Nanobody variants against a bacterial RelE/ParE family toxin

The target, a type II toxin-antitoxin system RelE/ParE family toxin: MSRKLIVTKEAEADILNGYLSYEEKQEGIGLRFMGEIEEAFDRILPNPFLYQEVEAGIRRAVTHTFPYLVFYTFDEQTVQILAVIHGSQDPAYINERLGA

The starting binder, a nanobody (VHH) of 123 residues: QVQLVESGGGVVQPGRSLRLSCAASGFAFFIFSMGWYRQAPGKQRELVASIIGVVDYINYADSVKGRFTISRDNSKNTMYLQMNSLKPEDTAVYYCARVNPYGSGGDFEVTYWGQGTQVTVSS

Predicted structure:
């Protein structure tokens, strides 16, 4: 039994912006970025408890090569991806994205 | 529990069209990257077309650009390959696949294969 994956519009935009930023640096780096994001989702879905809880109900996964943080919540039926943010991003911006 | 089931293959004359379908289940269909591969007799499987999850970025092999179109119908969890202007060299078994767009060595890595559907283009 697997949960449904929901990606918010804001998180979709994060992913697109990350992809485009890396493709601007060099063709093909965006594909590597996408591969790591999809792999992170594959790790979260079967085991959403796998990663560190950073606030009540919100957890943070990390990608391997790229310094990106994947923020998510989950319940018994769903995993909801809230944000996909570069780890060097200002903590105040990250808090704003998580609804603070 | 991931299942990919292809259909729509057949025997057609050169210049005609076919539409392949891939019915997907057991995963978040729209979120993950997918592709169509083909294997001609005596050759290795090759990527024909792909669609990257979430960002919906589409790529084609040079040999099919302008003739083939990949698409998805999220309401049916089905991916399609519209193949126009078919040529004898398009003869192959066509496979639906779920892929990771960055596998070992930087190439697409297939995580799940369908069983394949035969396309034969001959006079």
């Amino acid at each position: 039994m697997s949960r449904k994956l929901i990606v918010t519009k804001e998180a979709e935009a994060d992913i697109l912006n990350g992809y485009l930023s890396y493709e601007e640096k060099q063709e093909g780096i965006g594909l590597r970025f996408m591969g790591e994001i999809e792999e992170a989702f594959d790790r979260i879905l079967p085991n959403p408890f796998l990663y560190q809880e950073v606030e009540a109900g919100i957890r943070r996964a990390v990608t391997h090569t790229f310094p990106y943080l994947v923020f998510y919540t989950f319940d018994e039926q769903t995993v909801q991806i809230l944000a996909v943010i570069h780890g060097s991003q200002d903590p105040a911006y990250i808090n704003e994205r998580l609804g603070a | 529990q991931v299942q990919l089931v292809e259909s729509g293959g057949g025997v057609v004359q050169p210049g005609r069209s076919l539409r392949l379908s891939c019915a997907a289940s057991g995963f978040a269909f729209f979120i993950f990257s997918m592709g169509w591969y083909r294997q001609a007799p005596g050759k290795q499987r090759e990527l024909v077309a792909s669609i990257i999850g979430v960002v919906d970025y589409i790529n084609y092999a040079d040999s099919v650009k302008g003739r083939f179109t990949i698409s998805r119908d999220n309401s049916k969890n089905t991916m399609y390959l519209q193949m126009n202007s078919l040529k004898p060299e398009d003869t192959a078994v066509y496979y639906c696949a779920r892929v990771n767009p960055y596998g070992s060595g930087g190439d697409f890595e297939v995580t799940y294969w369908g069983q394949g559907t035969q396309v034969t283009v001959s006079s």

The site is mostly helical. The target's helices supply the hydrophobic residues I15, L16, Y19, L31, M34 and F41, the acidic residues E12, E36, E38, E39 and D42, and also R32 and G35. Strand residues L5 and V7 and loop residues E27 and G28 complete the surface. The nanobody meets it with its three binding loops, CDR1, CDR2 and CDR3. Numbering is sequential along each chain and follows no antibody scheme.

All structures and binding outcomes here are computed predictions, and none comes from an experiment. Each mutant is made from the running best and compared with it, beginning with the starting design.

1. S33Y, in CDR1, lowers predicted affinity. The binder's serine hydrogen-bonds to target E38 through both its backbone and its side chain, whereas the tyrosine mutant cannot be placed reliably on the target. Tyrosine also has a hydroxyl, but carries it at the far end of a large ring, so it probably cannot reproduce the close fit to E38. Serine stays.

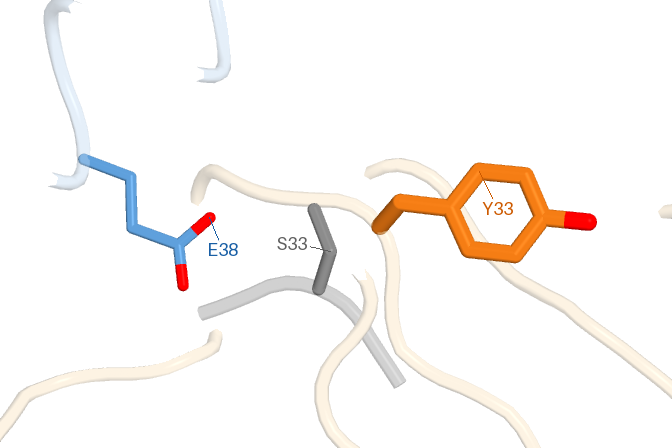
The S33Y swap beside target E38, with the old side chain in gray, the new one in orange and the target residue in blue. Here and below, any dashes link polar atoms that lie close in one sampled model; the description keeps to bonds found in a majority of the models.

2. With G53M, in CDR2, the mutant comes out behind in the prediction. The binder's glycine only grazes target M34 and E38, and with methionine there is no dependable binding arrangement to inspect. A residue with so little contact can still matter: glycine may leave room for the loop to approach, or allow a backbone shape that other residues resist. The swap is dropped.

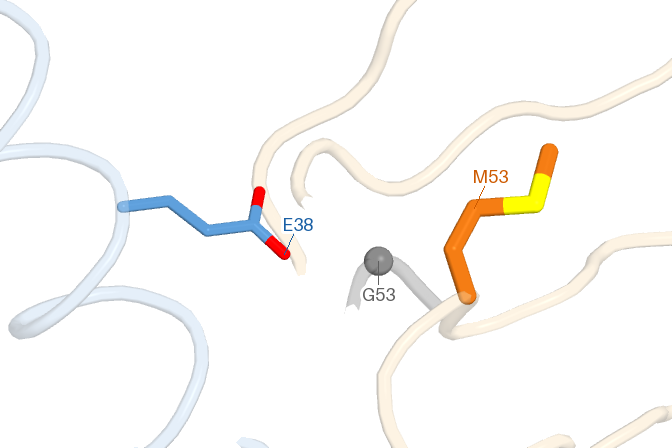
The G53M swap, shown with target E38.

3. V55A, also in CDR2, gives a poorer predicted binder. Valine rests against target L16 and Y19, and once it is trimmed to alanine the nanobody's placement becomes uncertain. A lone methyl group is probably too small to cover this hydrophobic patch. The starting design remains the running best.

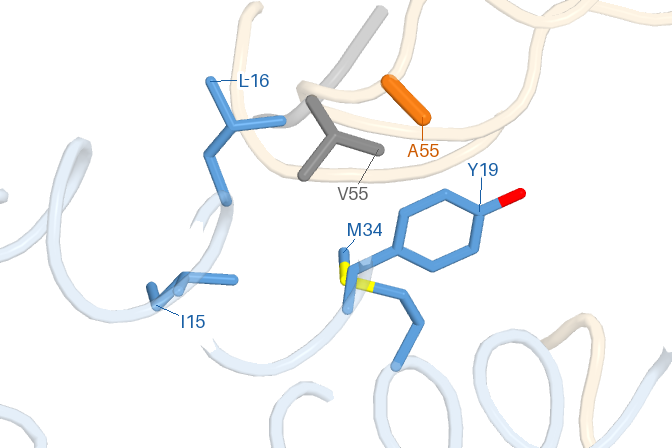
The V55A swap among target I15, L16, Y19 and M34.

4. F30R changes CDR1, and predicted affinity rises sharply. Phenylalanine has no consistent contact with the target, while arginine forms a salt bridge with target E12. Elsewhere, binder Y102 gains contact with target G35 and E36, and binder P101 loses contact with target E38. The likely source of the gain is that an idle hydrophobic ring gives way to a long, positive side chain within reach of a carboxylate. This mutant becomes the running best, and R30 is carried forward.

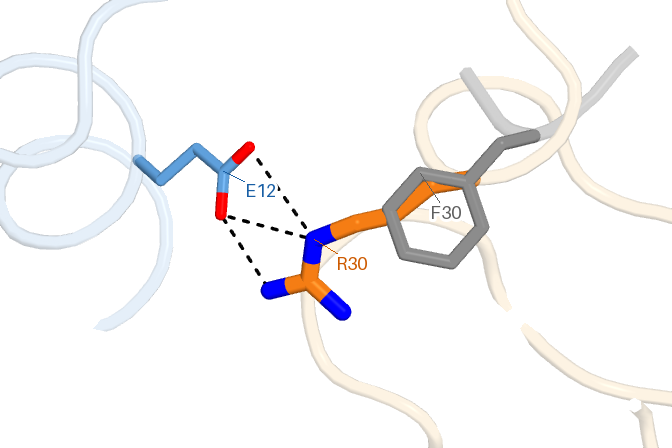
The F30R swap, shown with target E12.

5. G53R, in CDR2, comes out far behind in the prediction. In the running best, this glycine just brushes target E38, and the arginine mutant finds no well-defined position on the target. A nearby acid is evidently not enough to make arginine useful. Since methionine also loses here, lack of space or a need for glycine's flexibility seems the best reading, and G53 is retained.

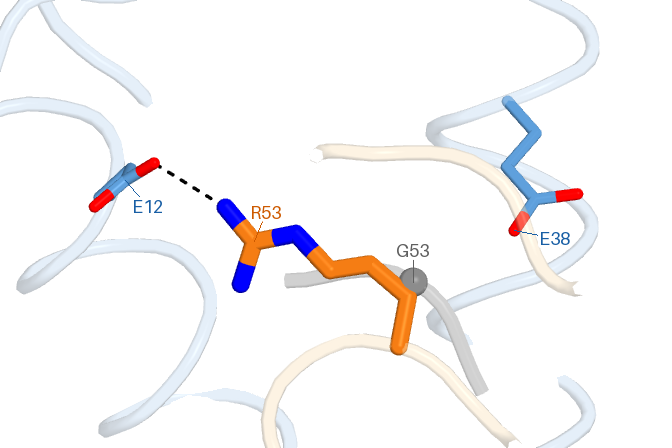
The G53R swap, with target E12 and E38.

6. F32N, in CDR1, makes a much poorer predicted binder. The phenylalanine ring lies against target L5, E38, F41 and D42, spanning strand and helix. With asparagine, the modelled complex is too uncertain for contacts to be read. A short polar amide presumably cannot replace the broad ring surface next to L5 and F41, so phenylalanine stays.

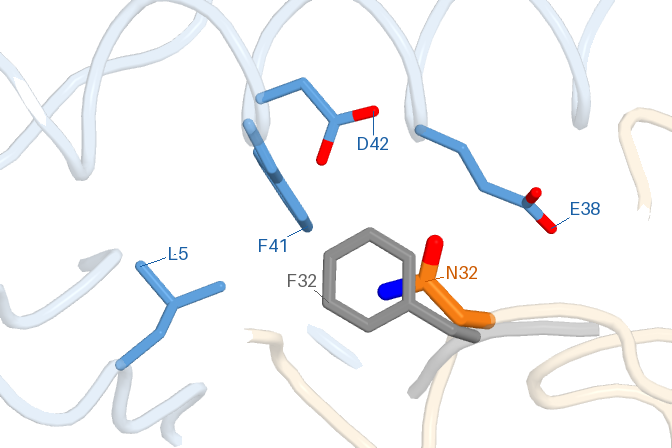
The F32N swap among target L5, E38, F41 and D42.

7. With V55M in CDR2, predicted affinity falls steeply. In the running best, the valine touches target L16, Y19 and M34, but the methionine mutant has no reliable placement. Both side chains are hydrophobic, which points to shape as the issue. Valine is compact and branches at its beta carbon, next to the backbone, whereas methionine is long, unbranched and flexible. The swap is not kept.

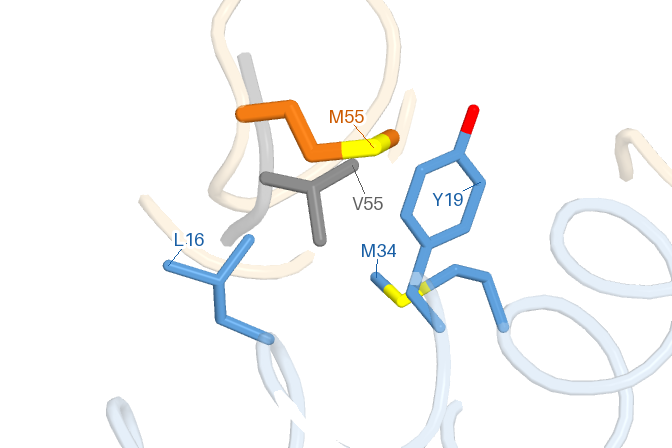
The V55M swap, with target L16, Y19 and M34.

8. P101R, in CDR3, comes out behind in the prediction. Proline sits against target L31, M34 and G35, and arginine keeps only the L31 contact. Its neighbours in the binder change too: N100 loses its hydrogen bond to the backbone of target G35, and Y102 gives up target R32 while gaining E39. Proline's rigid ring may help to shape this stretch of the loop, and it is retained.

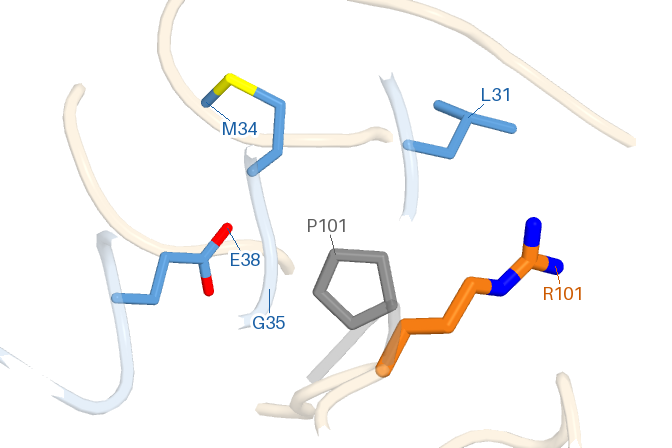
The P101R swap near target L31, M34, G35 and E38.

9. V55R, in CDR2, produces a far poorer predicted binder. Valine's contacts with target L16, Y19 and M34 give way to a complex with no settled arrangement. Arginine is probably too long for this spot, and burying its charge among hydrophobic residues would be costly. The running best is unchanged.

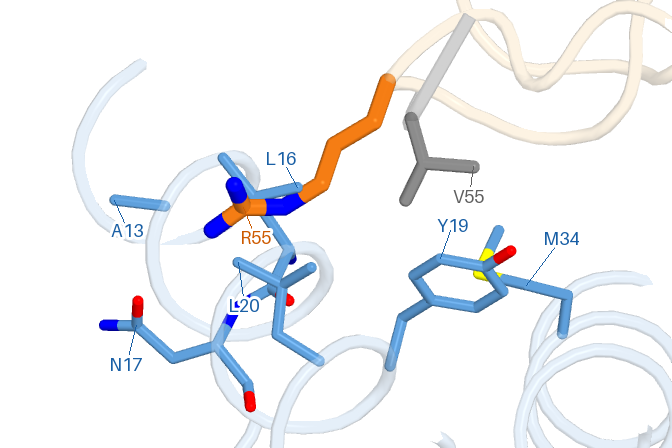
The V55R mutant laid onto the earlier design's pose, with target residues including L16, Y19, L20 and M34.

10. V55P, at the same position, sends predicted affinity far down. Where valine meets target L16, Y19 and M34, the proline mutant yields no trustworthy picture of the interface. Proline is close to valine in size, but its ring restricts the backbone and removes the amide hydrogen. It may therefore bend CDR2 as well as present a different shape to the patch. Valine stays.

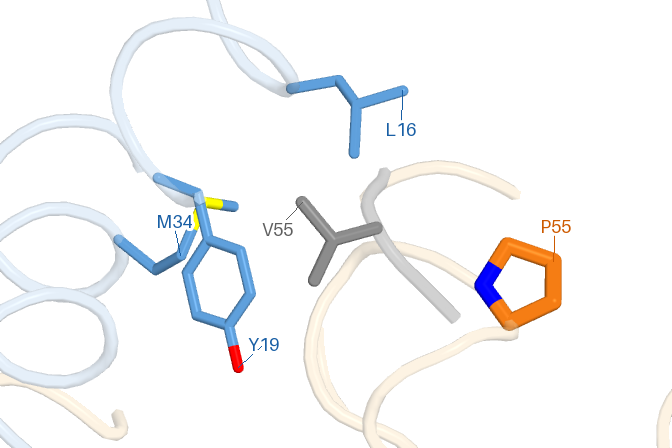
The V55P mutant laid onto the earlier design's pose, beside target L16, Y19 and M34.

11. R98H, at the base of CDR3, leaves the mutant far behind in the prediction. Arginine forms a salt bridge with target D42, and with histidine the nanobody's position is unresolved. Histidine is shorter and mostly uncharged at neutral pH, so it likely lacks both the reach and the charge for that pairing. R98 is kept.

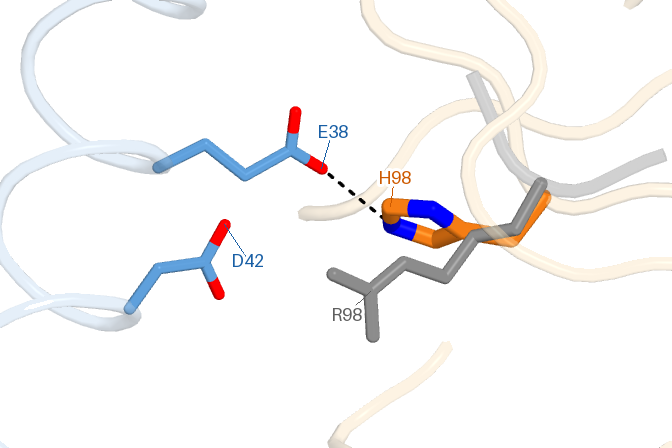
The R98H swap, with target E38 and D42.

12. With I52W, in CDR2, the nanobody is a much poorer predicted binder. Isoleucine nestles against target L31 and M34, while the tryptophan mutant cannot be positioned with any certainty. Extra hydrophobic surface helps only where it fits, and the rigid indole is plausibly too bulky for this space. The swap is set aside.

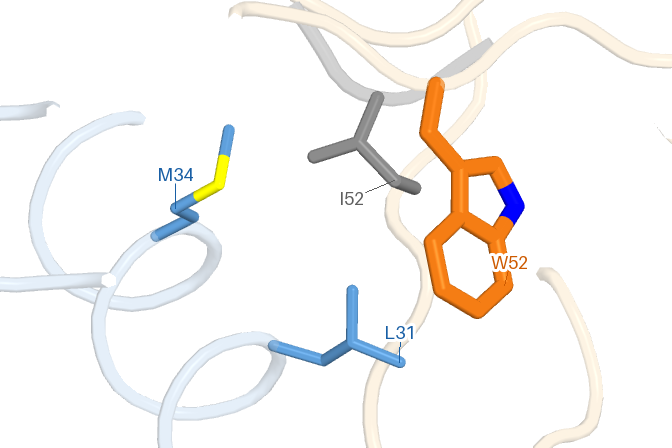
The I52W swap beside target L31 and M34.

13. F32M, in CDR1, causes a large fall in predicted affinity. Methionine preserves phenylalanine's contacts with target E38 and F41, but not those with L5 and D42. The other loops lose contacts as well: binder V54 with target E12, binder V55 with target M34, and binder Y102 with target E36. Taken with F32N, this suggests that the position needs a flat aromatic ring, which may help to seat the whole nanobody. F32 remains.

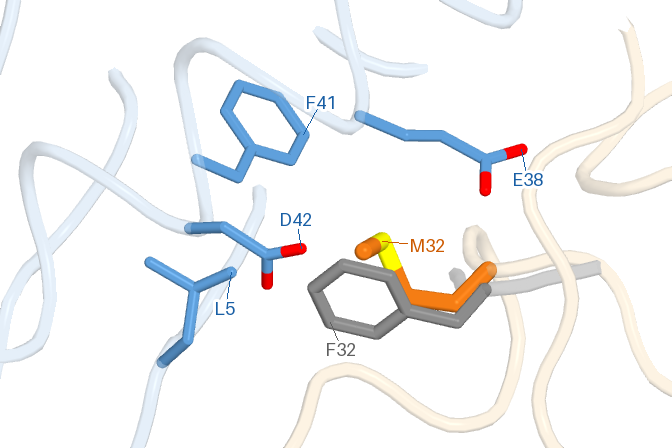
The F32M swap among target L5, E38, F41 and D42.

14. Y102R, in CDR3, comes out ahead in the prediction. Tyrosine lies along target R32, G35 and E36, and arginine exchanges those contacts for a salt bridge with target E39. On this acidic stretch of helix, a charge pair appears to be worth more than the ring's surface contact. The mutant, carrying R30 and R102, is now the running best.

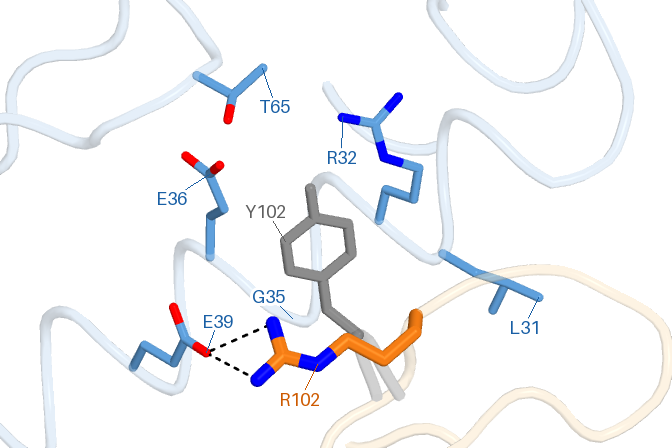
The Y102R swap, with target residues including R32, G35, E36 and E39.

15. N100Y, also in CDR3, gives a better predicted binder. Asparagine touches target G35 and hydrogen-bonds to its backbone. Tyrosine instead lies against target E38, E39 and D42, and hydrogen-bonds to D42. Binder P101 loses contact with target M34 and G35, but the ring's wider coverage and the new hydrogen bond seem to outweigh what is lost. Y100 joins R30 and R102 in the running best.

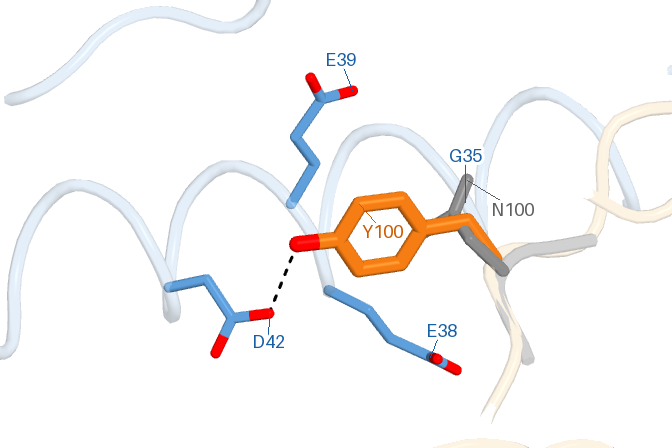
The N100Y swap near target G35, E38, E39 and D42.

16. V55I, in CDR2, leaves predicted affinity about the same. Isoleucine meets target L16, Y19 and M34, just as valine does. Unlike alanine, methionine, arginine and proline, it shares valine's beta branch, which supports the inference that this patch suits a compact, branched hydrophobic side chain. The extra carbon brings no clear benefit, so the running best keeps valine.

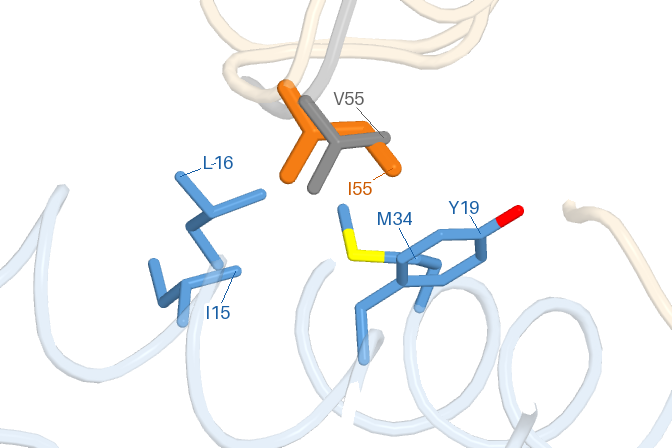
The V55I swap among target I15, L16, Y19 and M34.

17. With F32Y, in CDR1, the mutant comes out roughly level in the prediction. Tyrosine retains the contacts with target L5, E38 and D42 and adds a hydrogen bond to D42, but no longer touches F41. Gain and loss may cancel, and the result fits the idea that the aromatic ring is what matters here. The running best keeps phenylalanine.

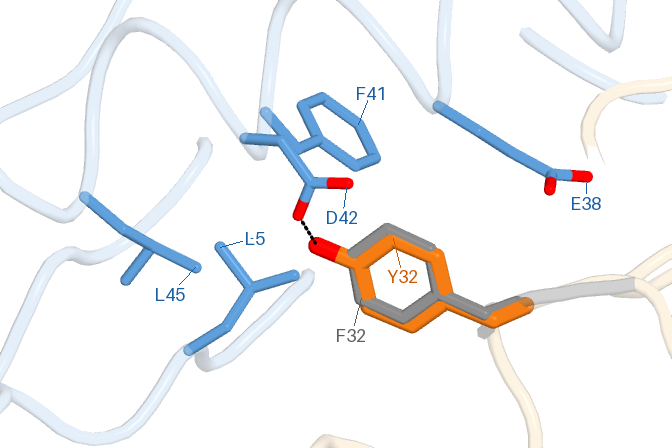
The F32Y swap, with target L5, E38, F41, D42 and L45.

The best design overall is mutant 15, which carries F30R, N100Y and Y102R. It is a far better predicted binder than the starting design, and its interface is modelled with confidence.

Its sequence: QVQLVESGGGVVQPGRSLRLSCAASGFAFRIFSMGWYRQAPGKQRELVASIIGVVDYINYADSVKGRFTISRDNSKNTMYLQMNSLKPEDTAVYYCARVYPRGSGGDFEVTYWGQGTQVTVSS

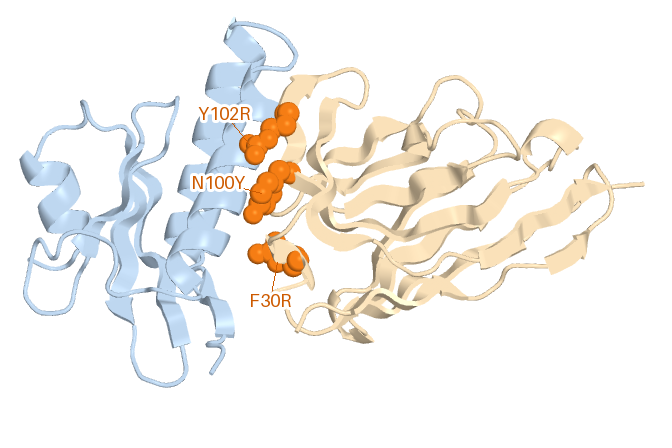
The whole final complex, with the target in pale blue, the binder in pale orange and the side chains changed by F30R, N100Y and Y102R as orange spheres.

Against this target, the predictions favor a binder that pairs with the helical acids while fitting closely to the hydrophobic surface beside them. Arginines at binder positions 30, 98 and 102 reach target E12, D42 and E39, respectively. Tyrosine at 100 lies along the acidic stretch and hydrogen-bonds to target D42, and the small serine at 33 hydrogen-bonds to target E38.

For the hydrophobic surface, the predictions favor an aromatic ring, phenylalanine or tyrosine, at binder position 32, near target L5 and F41. They prefer valine or isoleucine at 55, against target L16, Y19 and M34, and isoleucine over tryptophan at 52, against target L31 and M34. Glycine at 53 and proline at 101 fare better than the replacements tried. Binder I31 touches target V7 and F41, but no mutant tests its importance.

The changes to avoid, by the same predictions, are added bulk at binder positions 33, 52 and 53, loss of the ring at 32, loss of the branched hydrophobic shape at 55, and histidine at 98. Positive charge also needs careful placement, even on so acidic a site: arginine raises predicted affinity at 30 and 102, where it forms salt bridges, and lowers it at 53, 55 and 101.